# Reviewing a nanobody against a Prosthecobacter MSMEG_0570 family protein

The surface that the nanobody covered centred on a target loop bearing a phenylalanine and the helix that follows it, which begins with serines and continues with acidic residues. It also took in the target's N-terminus and nearby strands. The target was an MSMEG_0570 family protein from Prosthecobacter, possibly one domain of it. All structures and changes in binding described here were computed, not measured.

Target sequence: MPAVHYTVELPDGTRRQCYSPSTVIHDHFKKGEVMPMKDFITRSRTALNAASERVRQRFGFACSSAMDQLSEIEGWGRSYPADQTVRIISL

Starting nanobody: DVQLVESGGGLVQPGGSLRLSCAASGDTSSIIDMGWYRQAPGKQRELVATISKRGYPIYADSVKGRFTISRDNAKNTVYLQMNSLRPEDTAVYYCNALTYSEDEEIYIYWGQGTLVTVSS

Folding the sequences together gives this model.
């Protein structure tokens, strides 16, 4: 079960590398996609919880790094207006 | 490969404290999460706590408020501070590490375990 690193661009042009412990992230985002910050957070929560659950089911391991990534993304919701856009740079 | 060596187990009275340590060696750059699981005789191995490279913890409900996981990335070492110990905490405690690379599957390495006995 390969892990995935992906890169996003925040509304101010800042690029951040993100982590998912599972390829399930490809079901939730596409390269080049643009979305409001609030949608990025909602979809990220769904995707990272699903990825963490796959690791738990396969290995019995609670994925702290997946929840750490989600916590960071949720923090961006407090730093950037909900209606400004996030772009998926690579995935 | 990653090798994990636990230490700090022992016999303690209820209400006491112990601190477990687990040092990782080998391909430590591949480590993402580290953690502690435990197994009591006749029971399945269960989560105690895990921690990310940046320090984000997950705890089992049964240990929240009593146990604290921490990690020293410079030493590749994870710790478990166990306070207010109870007889039901008696188990072999196993350290583990979640690893990966872009071209490899997720892999979990386990230590040999350290025994914690809590008895009156």

Numbering runs sequentially along each chain, without an antibody scheme. Every swap was in the binder, and each variant was built on and compared with the best design so far, initially the starting nanobody.

## I51→D/N96→G

The backbone of CDR2's I51 hydrogen-bonded to target S64, and CDR3's N96 lay against target F61. This variant was predicted to be a worse binder than the starting design. Both new residues only grazed those partners, and binder D33 lost F61, although binder W110 gained it. Either the added charge or the missing side chain could have loosened the fit.

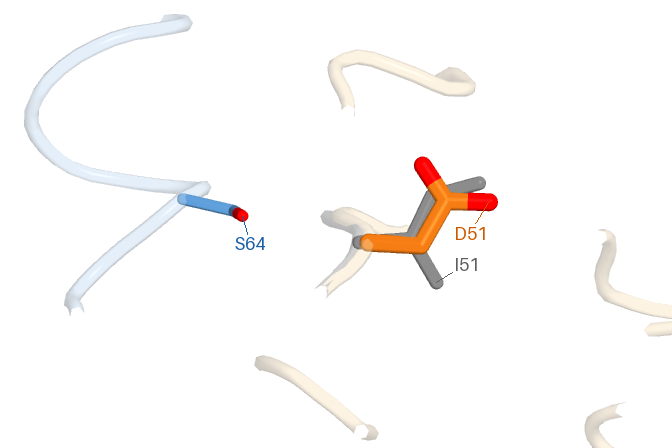
I51→D beside target S64, with the old side chain gray, the new one orange and target residues blue, as in all close-ups. Only one of the repeated predictions is pictured each time, with dashes for its possible hydrogen bonds; the text goes by what most predictions agree on, which may be fewer bonds.

## T50→M/S52→Y

In CDR2, T50 touched target F61 and hydrogen-bonded to A62 and S64, while S52 sat against target S64 and S65 and bonded to D68. Put simply, the pair made the binder stick far less tightly in the prediction. No reliable pose emerged, perhaps because larger side chains did not fit these close polar sites.

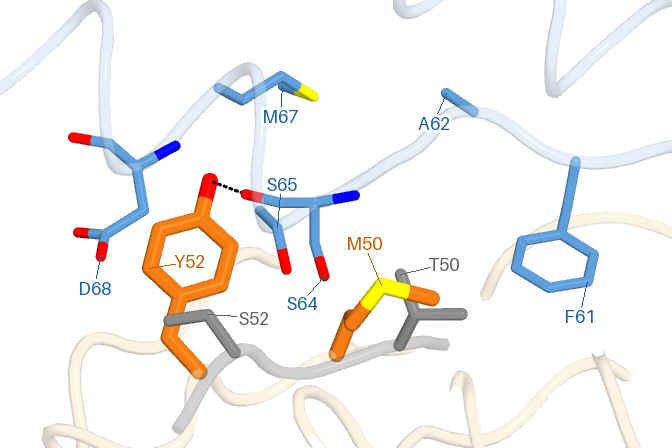
T50→M/S52→Y near target F61, A62, S64, S65 and D68.

## Y56→S/E105→Y

CDR2's Y56 covered target M67, D68 and S71, with its backbone bonded to S64. CDR3's E105 touched target M1 and P2 and bonded to the M1 backbone. Introducing these swaps gave much looser predicted binding. The binder could not be placed with confidence, and losing either the ring or the N-terminal bond might have contributed.

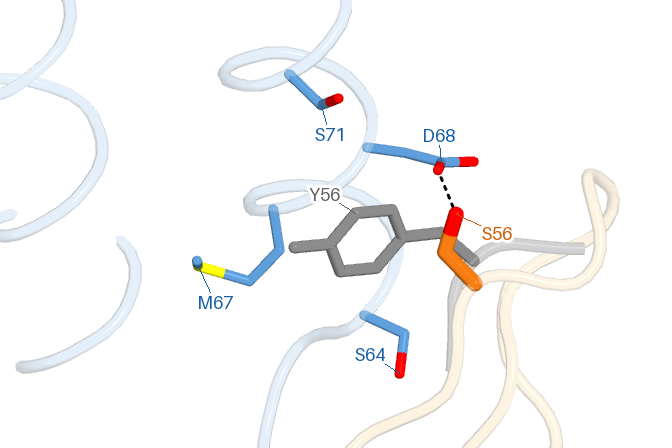
Y56→S beside target S64, M67, D68 and S71.

## D33→E/S52→T

CDR1's D33 touched target F61 and hydrogen-bonded to the backbone of S64 and S65 and to the S65 side chain, while binder S52 bonded to target D68. The variant was modelled as a far worse binder, with no dependable pose. Each swap added just one carbon, suggesting tight geometric limits at one or both sites.

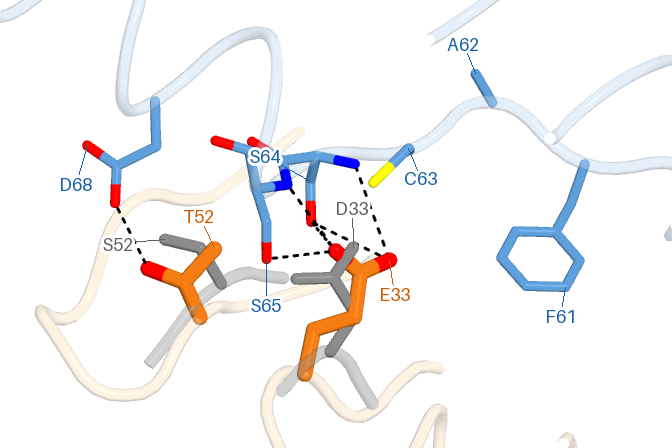
D33→E/S52→T near target F61, S64, S65 and D68.

## E104→H/I106→L

In CDR3, E104 merely brushed target P2, whereas I106 rested on target P21 and F59 and shared a backbone bond with M1. These swaps were predicted to make the binder stick more tightly. H104 formed a backbone-to-backbone bond with target A3, L106 added packing on A3, and binder Y100 also bonded to the A3 backbone. The loop seemed to settle better along the N-terminus, and both swaps were carried forward.

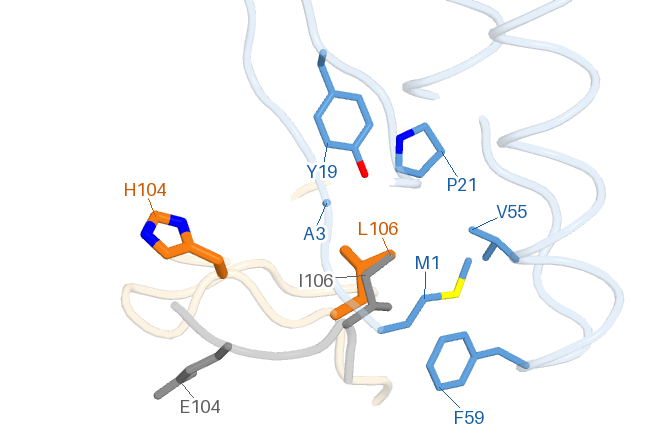
E104→H/I106→L near target M1, A3, P21 and F59.

## Y56→F/L98→F

Y56 lay across target M67, D68 and S71, and CDR3's L98 touched target F61. With both swaps, computed binding was far looser. F56 kept the tyrosine's contacts and F98 additionally reached target V55 and F59, but binder T50 lost its bond to A62, and binder E105 its packing on M1 and P2. The bulkier F98 may have displaced other parts of the interface.

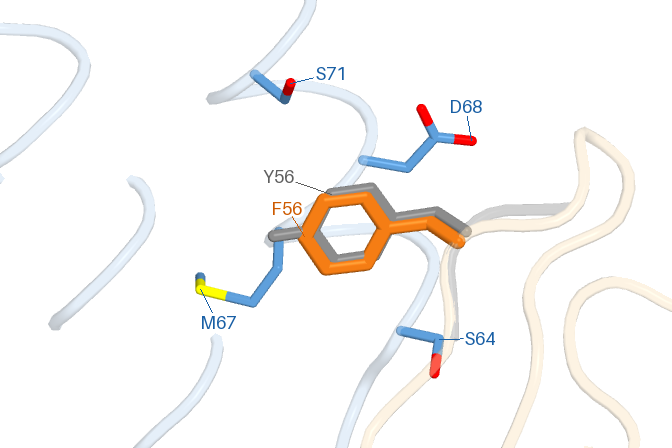
Y56→F beside target S64, M67, D68 and S71.

## R54→Y/Y56→V

CDR2's R54 formed salt bridges with target D68 and E72, next to the helix face covered by Y56. This variant was expected to be a far worse binder than the best design so far. Its placement was uncertain, but removing both the complementary charge and the broad ring plausibly cost it the helix.

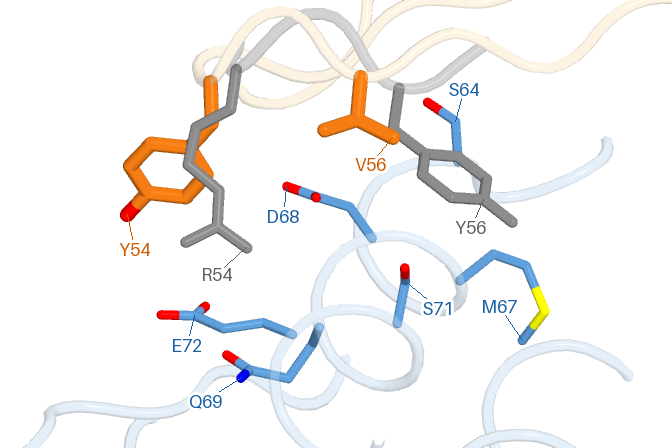
R54→Y/Y56→V near target M67, D68, S71 and E72.

## D33→N/T50→N

D33 bonded to target S64 and S65, and T50 to target A62 and S64. The modelled binder stuck much less tightly after these swaps. N33 only skimmed the target, while N50 held S64 but lost A62, as did framework residues Y37 and L47. Aspartate can cap the exposed backbone NH groups at the start of a helix, a role that neutral asparagine may have filled less well.

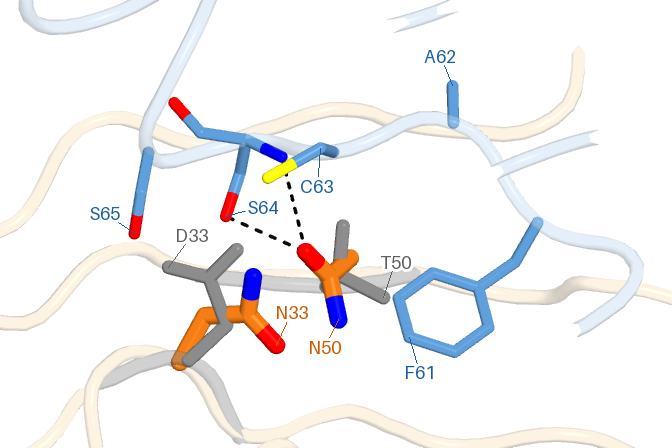
D33→N/T50→N near target F61, A62, S64 and S65.

## D33→S/N96→K

D33 held the start of the target helix and, like N96, touched target F61. Introducing this pair led to far looser predicted binding, and no trustworthy complex resulted. Serine might have been a poor substitute for the carboxylate, or lysine might have crowded F61.

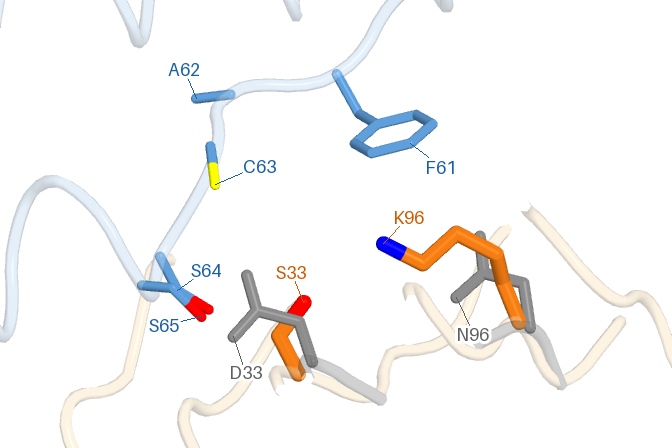
D33→S/N96→K near target F61, S64 and S65.

## Y56→F

This swap removed only the hydroxyl from the ring covering target M67, D68 and S71. The variant was predicted to be about as good a binder as the best design so far, which stayed in place. Contacts were unchanged, so the hydroxyl appeared dispensable. That pointed to L98→F, alone or in combination, as the source of the earlier loss.

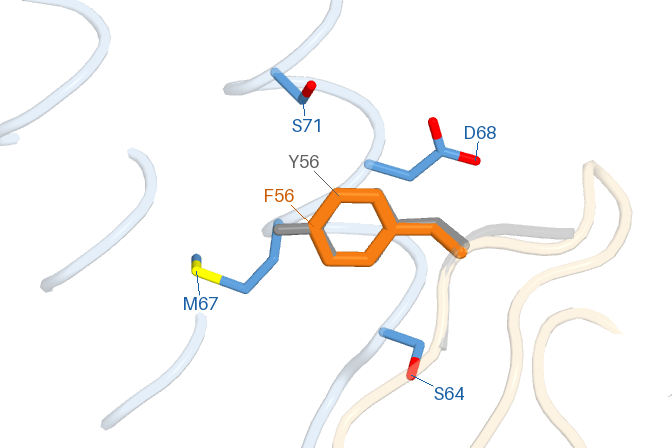
Y56→F against target S64, M67, D68 and S71.

## T50→R/Y100→G

T50 bonded to target A62 and S64, and CDR3's Y100 lay on target A3 and H5, bonding to the A3 backbone. In short, the computed binder stuck far less tightly. R50 retained only F61, G100 made no lasting contact, and the framework lost A62. Arginine was probably too long for the threonine's site, while glycine offered nothing to pack.

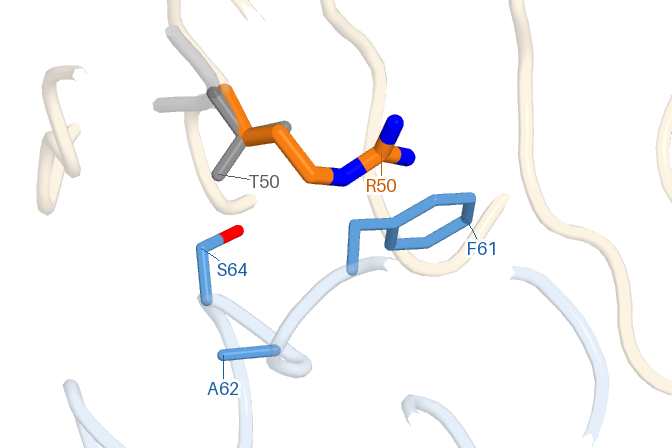
T50→R near target F61, A62 and S64.

## I58→T/Y100→Q

CDR2's I58 packed against target A62, S64 and M67, while Y100 covered target A3 and H5. These swaps gave looser binding in the model. T58 traded its packing for hydrogen bonds to S64, and Q100 only grazed target A3, H5 and Y19. The new bonds apparently did not repay the contacts lost.

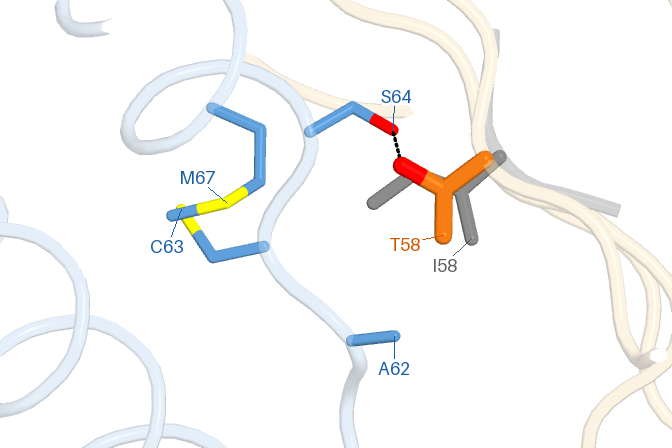
I58→T near target A62, S64 and M67.

## S52→G

S52 nestled against target S64 and S65 and hydrogen-bonded to D68. The glycine variant was a far worse binder by prediction, with no credible pose. This lone swap showed that the serine mattered, probably through its hydroxyl, though added backbone flexibility could also have hurt.

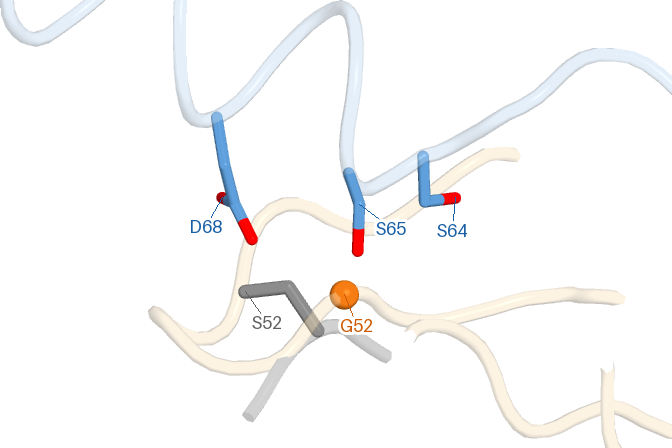
S52→G beside target S64, S65 and D68.

## Y56→F/I108→L

Y56 covered target M67, D68 and S71, and CDR3's I108 rested on target F59 and F61. Together, the swaps were predicted to make the binder stick more tightly, and both were kept. Since Y56→F alone had been neutral, I108→L was the likelier contributor. Both residues kept the same partners, so the contacts did not explain the gain, though leucine may have fitted the rings better.

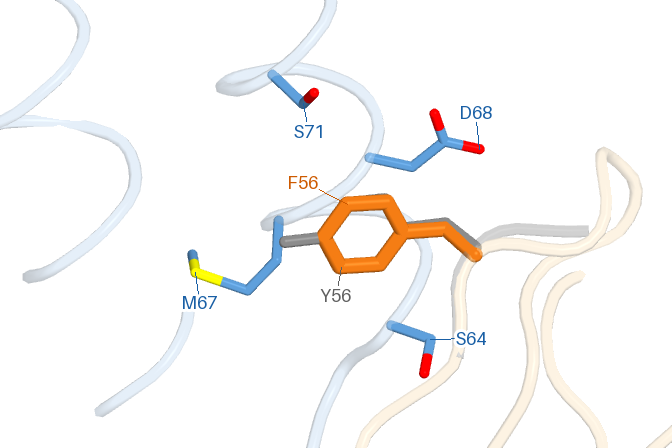
Y56→F facing target S64, M67, D68 and S71.

## L106→A/L108→V

L106 touched target A3, P21 and F59 and bonded to the M1 backbone, while L108 lay on target F59 and F61. Shortening both gave looser computed binding. A106 retained only F59, although V108 still reached both rings. The smaller side chains probably underfilled this hydrophobic patch.

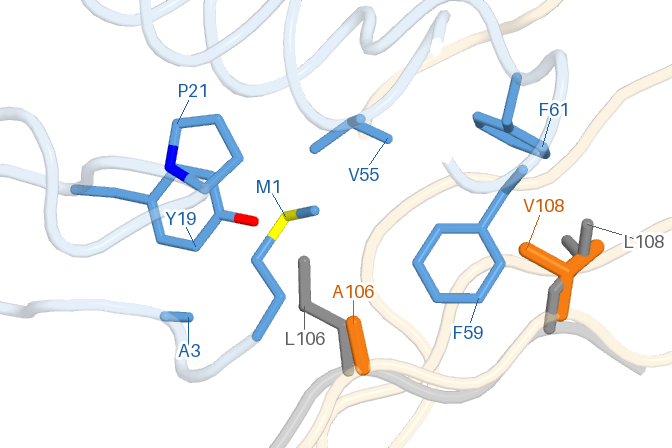
L106→A/L108→V near target M1, A3, P21, F59 and F61.

## I32→T/L108→E

CDR1's I32 packed on target Y19, and L108 on target F59 and F61. This variant was modelled as a worse binder than the best design so far. T32 left Y19, E108 lost F61, and binder D33 lost its packing on F61 and S64. Polar replacements seemed ill suited to one or both aromatic surfaces.

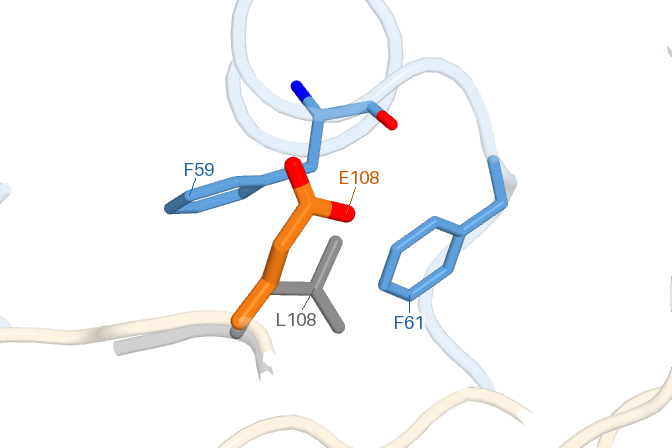
L108→E beside target F59 and F61.

## Y100→E

Y100 lay on target A3 and H5 and bonded to the A3 backbone. Put simply, glutamate made the binder stick more tightly in the prediction, and it was carried forward. E100 kept the packing and hydrogen-bonded to target H5 and Y19, whose side chains can both donate to a carboxylate. These bonds apparently outweighed the losses, including binder L106's contacts with M1 and A3.

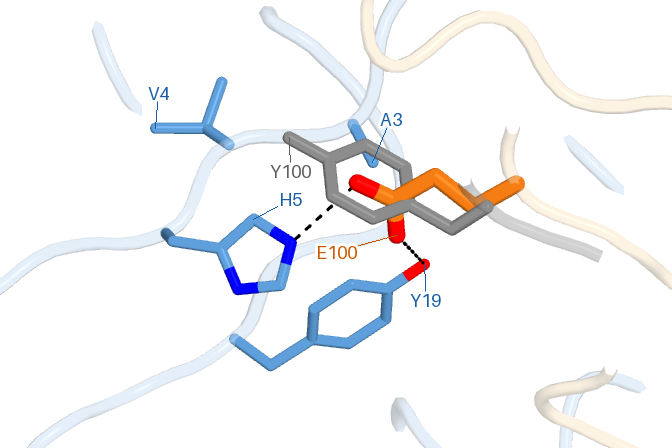
Y100→E near target A3, H5 and Y19.

## F56→L/E100→R

F56 spanned target M67, D68 and S71, and E100 bonded to target H5 and Y19. With these swaps, expected binding was far looser. L56 no longer reached S71, binder I58 lost M67, and R100 bonded to H5 but not Y19. Reduced helix coverage and the reversed charge could each have contributed.

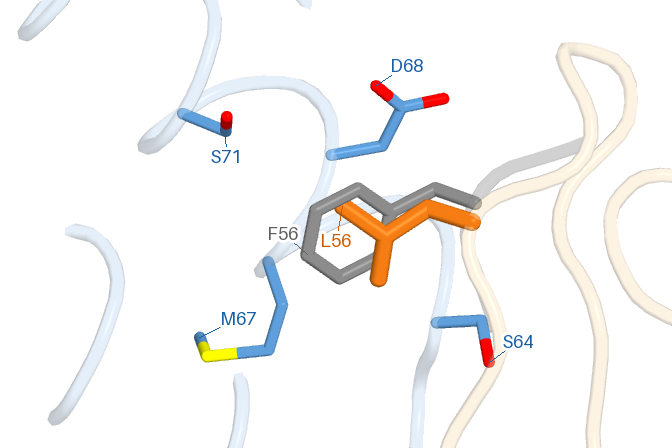
F56→L beside target S64, M67, D68 and S71.

## R54→K/E100→R

R54 paired with target D68 and E72, and E100 with target H5 and Y19. The variant was predicted to be a worse binder than the best design so far. K54 kept the salt bridge to E72 but not to D68, and R100 packed without hydrogen bonds. Binder L106 regained M1 and A3, which seemingly did not compensate.

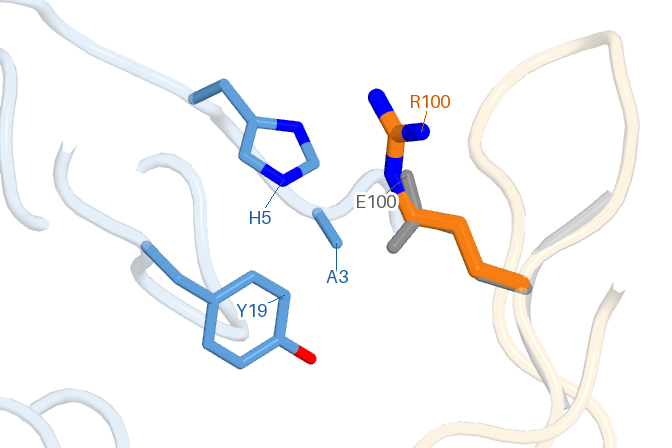
E100→R near target A3, H5 and Y19.

## What the predictions favored on this target

The best design overall carried Y56→F/Y100→E/E104→H/I106→L/I108→L. It was predicted to bind far better than the start, with a confidently modelled interface.

Final nanobody: DVQLVESGGGLVQPGGSLRLSCAASGDTSSIIDMGWYRQAPGKQRELVATISKRGFPIYADSVKGRFTISRDNAKNTVYLQMNSLRPEDTAVYYCNALTESEDHELYLYWGQGTLVTVSS

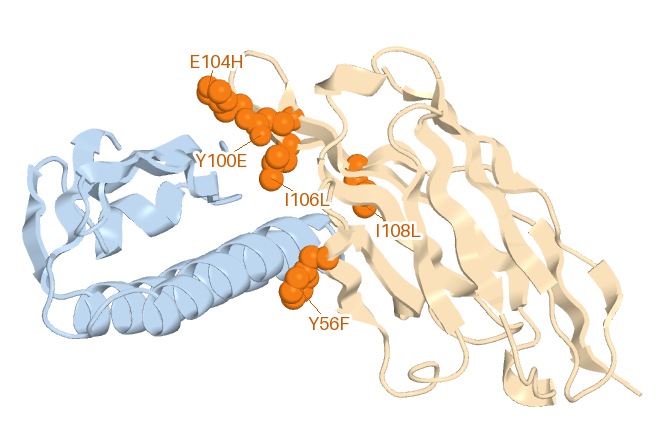
The whole final complex, with the target pale blue, the binder pale orange and side chains that differ from the start as orange spheres.

At the target's A62–D68 segment, the predictions favored compact hydrogen-bonding side chains: binder D33, T50 and S52. Every variant altering them fared far worse, although only S52 was tested alone. Along the helix, they favored arginine at binder 54 for target D68 and E72, an aromatic ring at 56, and isoleucine at 58.

Around target F59 and F61, they favored medium-sized aliphatic residues, with leucine at binder 98, 106 and 108, supported by framework Y37 and L47 along the target loop. Near the N-terminus, they favored glutamate at binder 100 for target H5 and Y19, and H104 with its backbone paired to target A3.

The changes to avoid, judged mostly from paired swaps, were added bulk at binder 50, 52 or 98, removal of the side chain at 52, loss of D33 or the ring at 56, smaller or charged replacements for the leucines at 106 and 108, and positive charge at 100.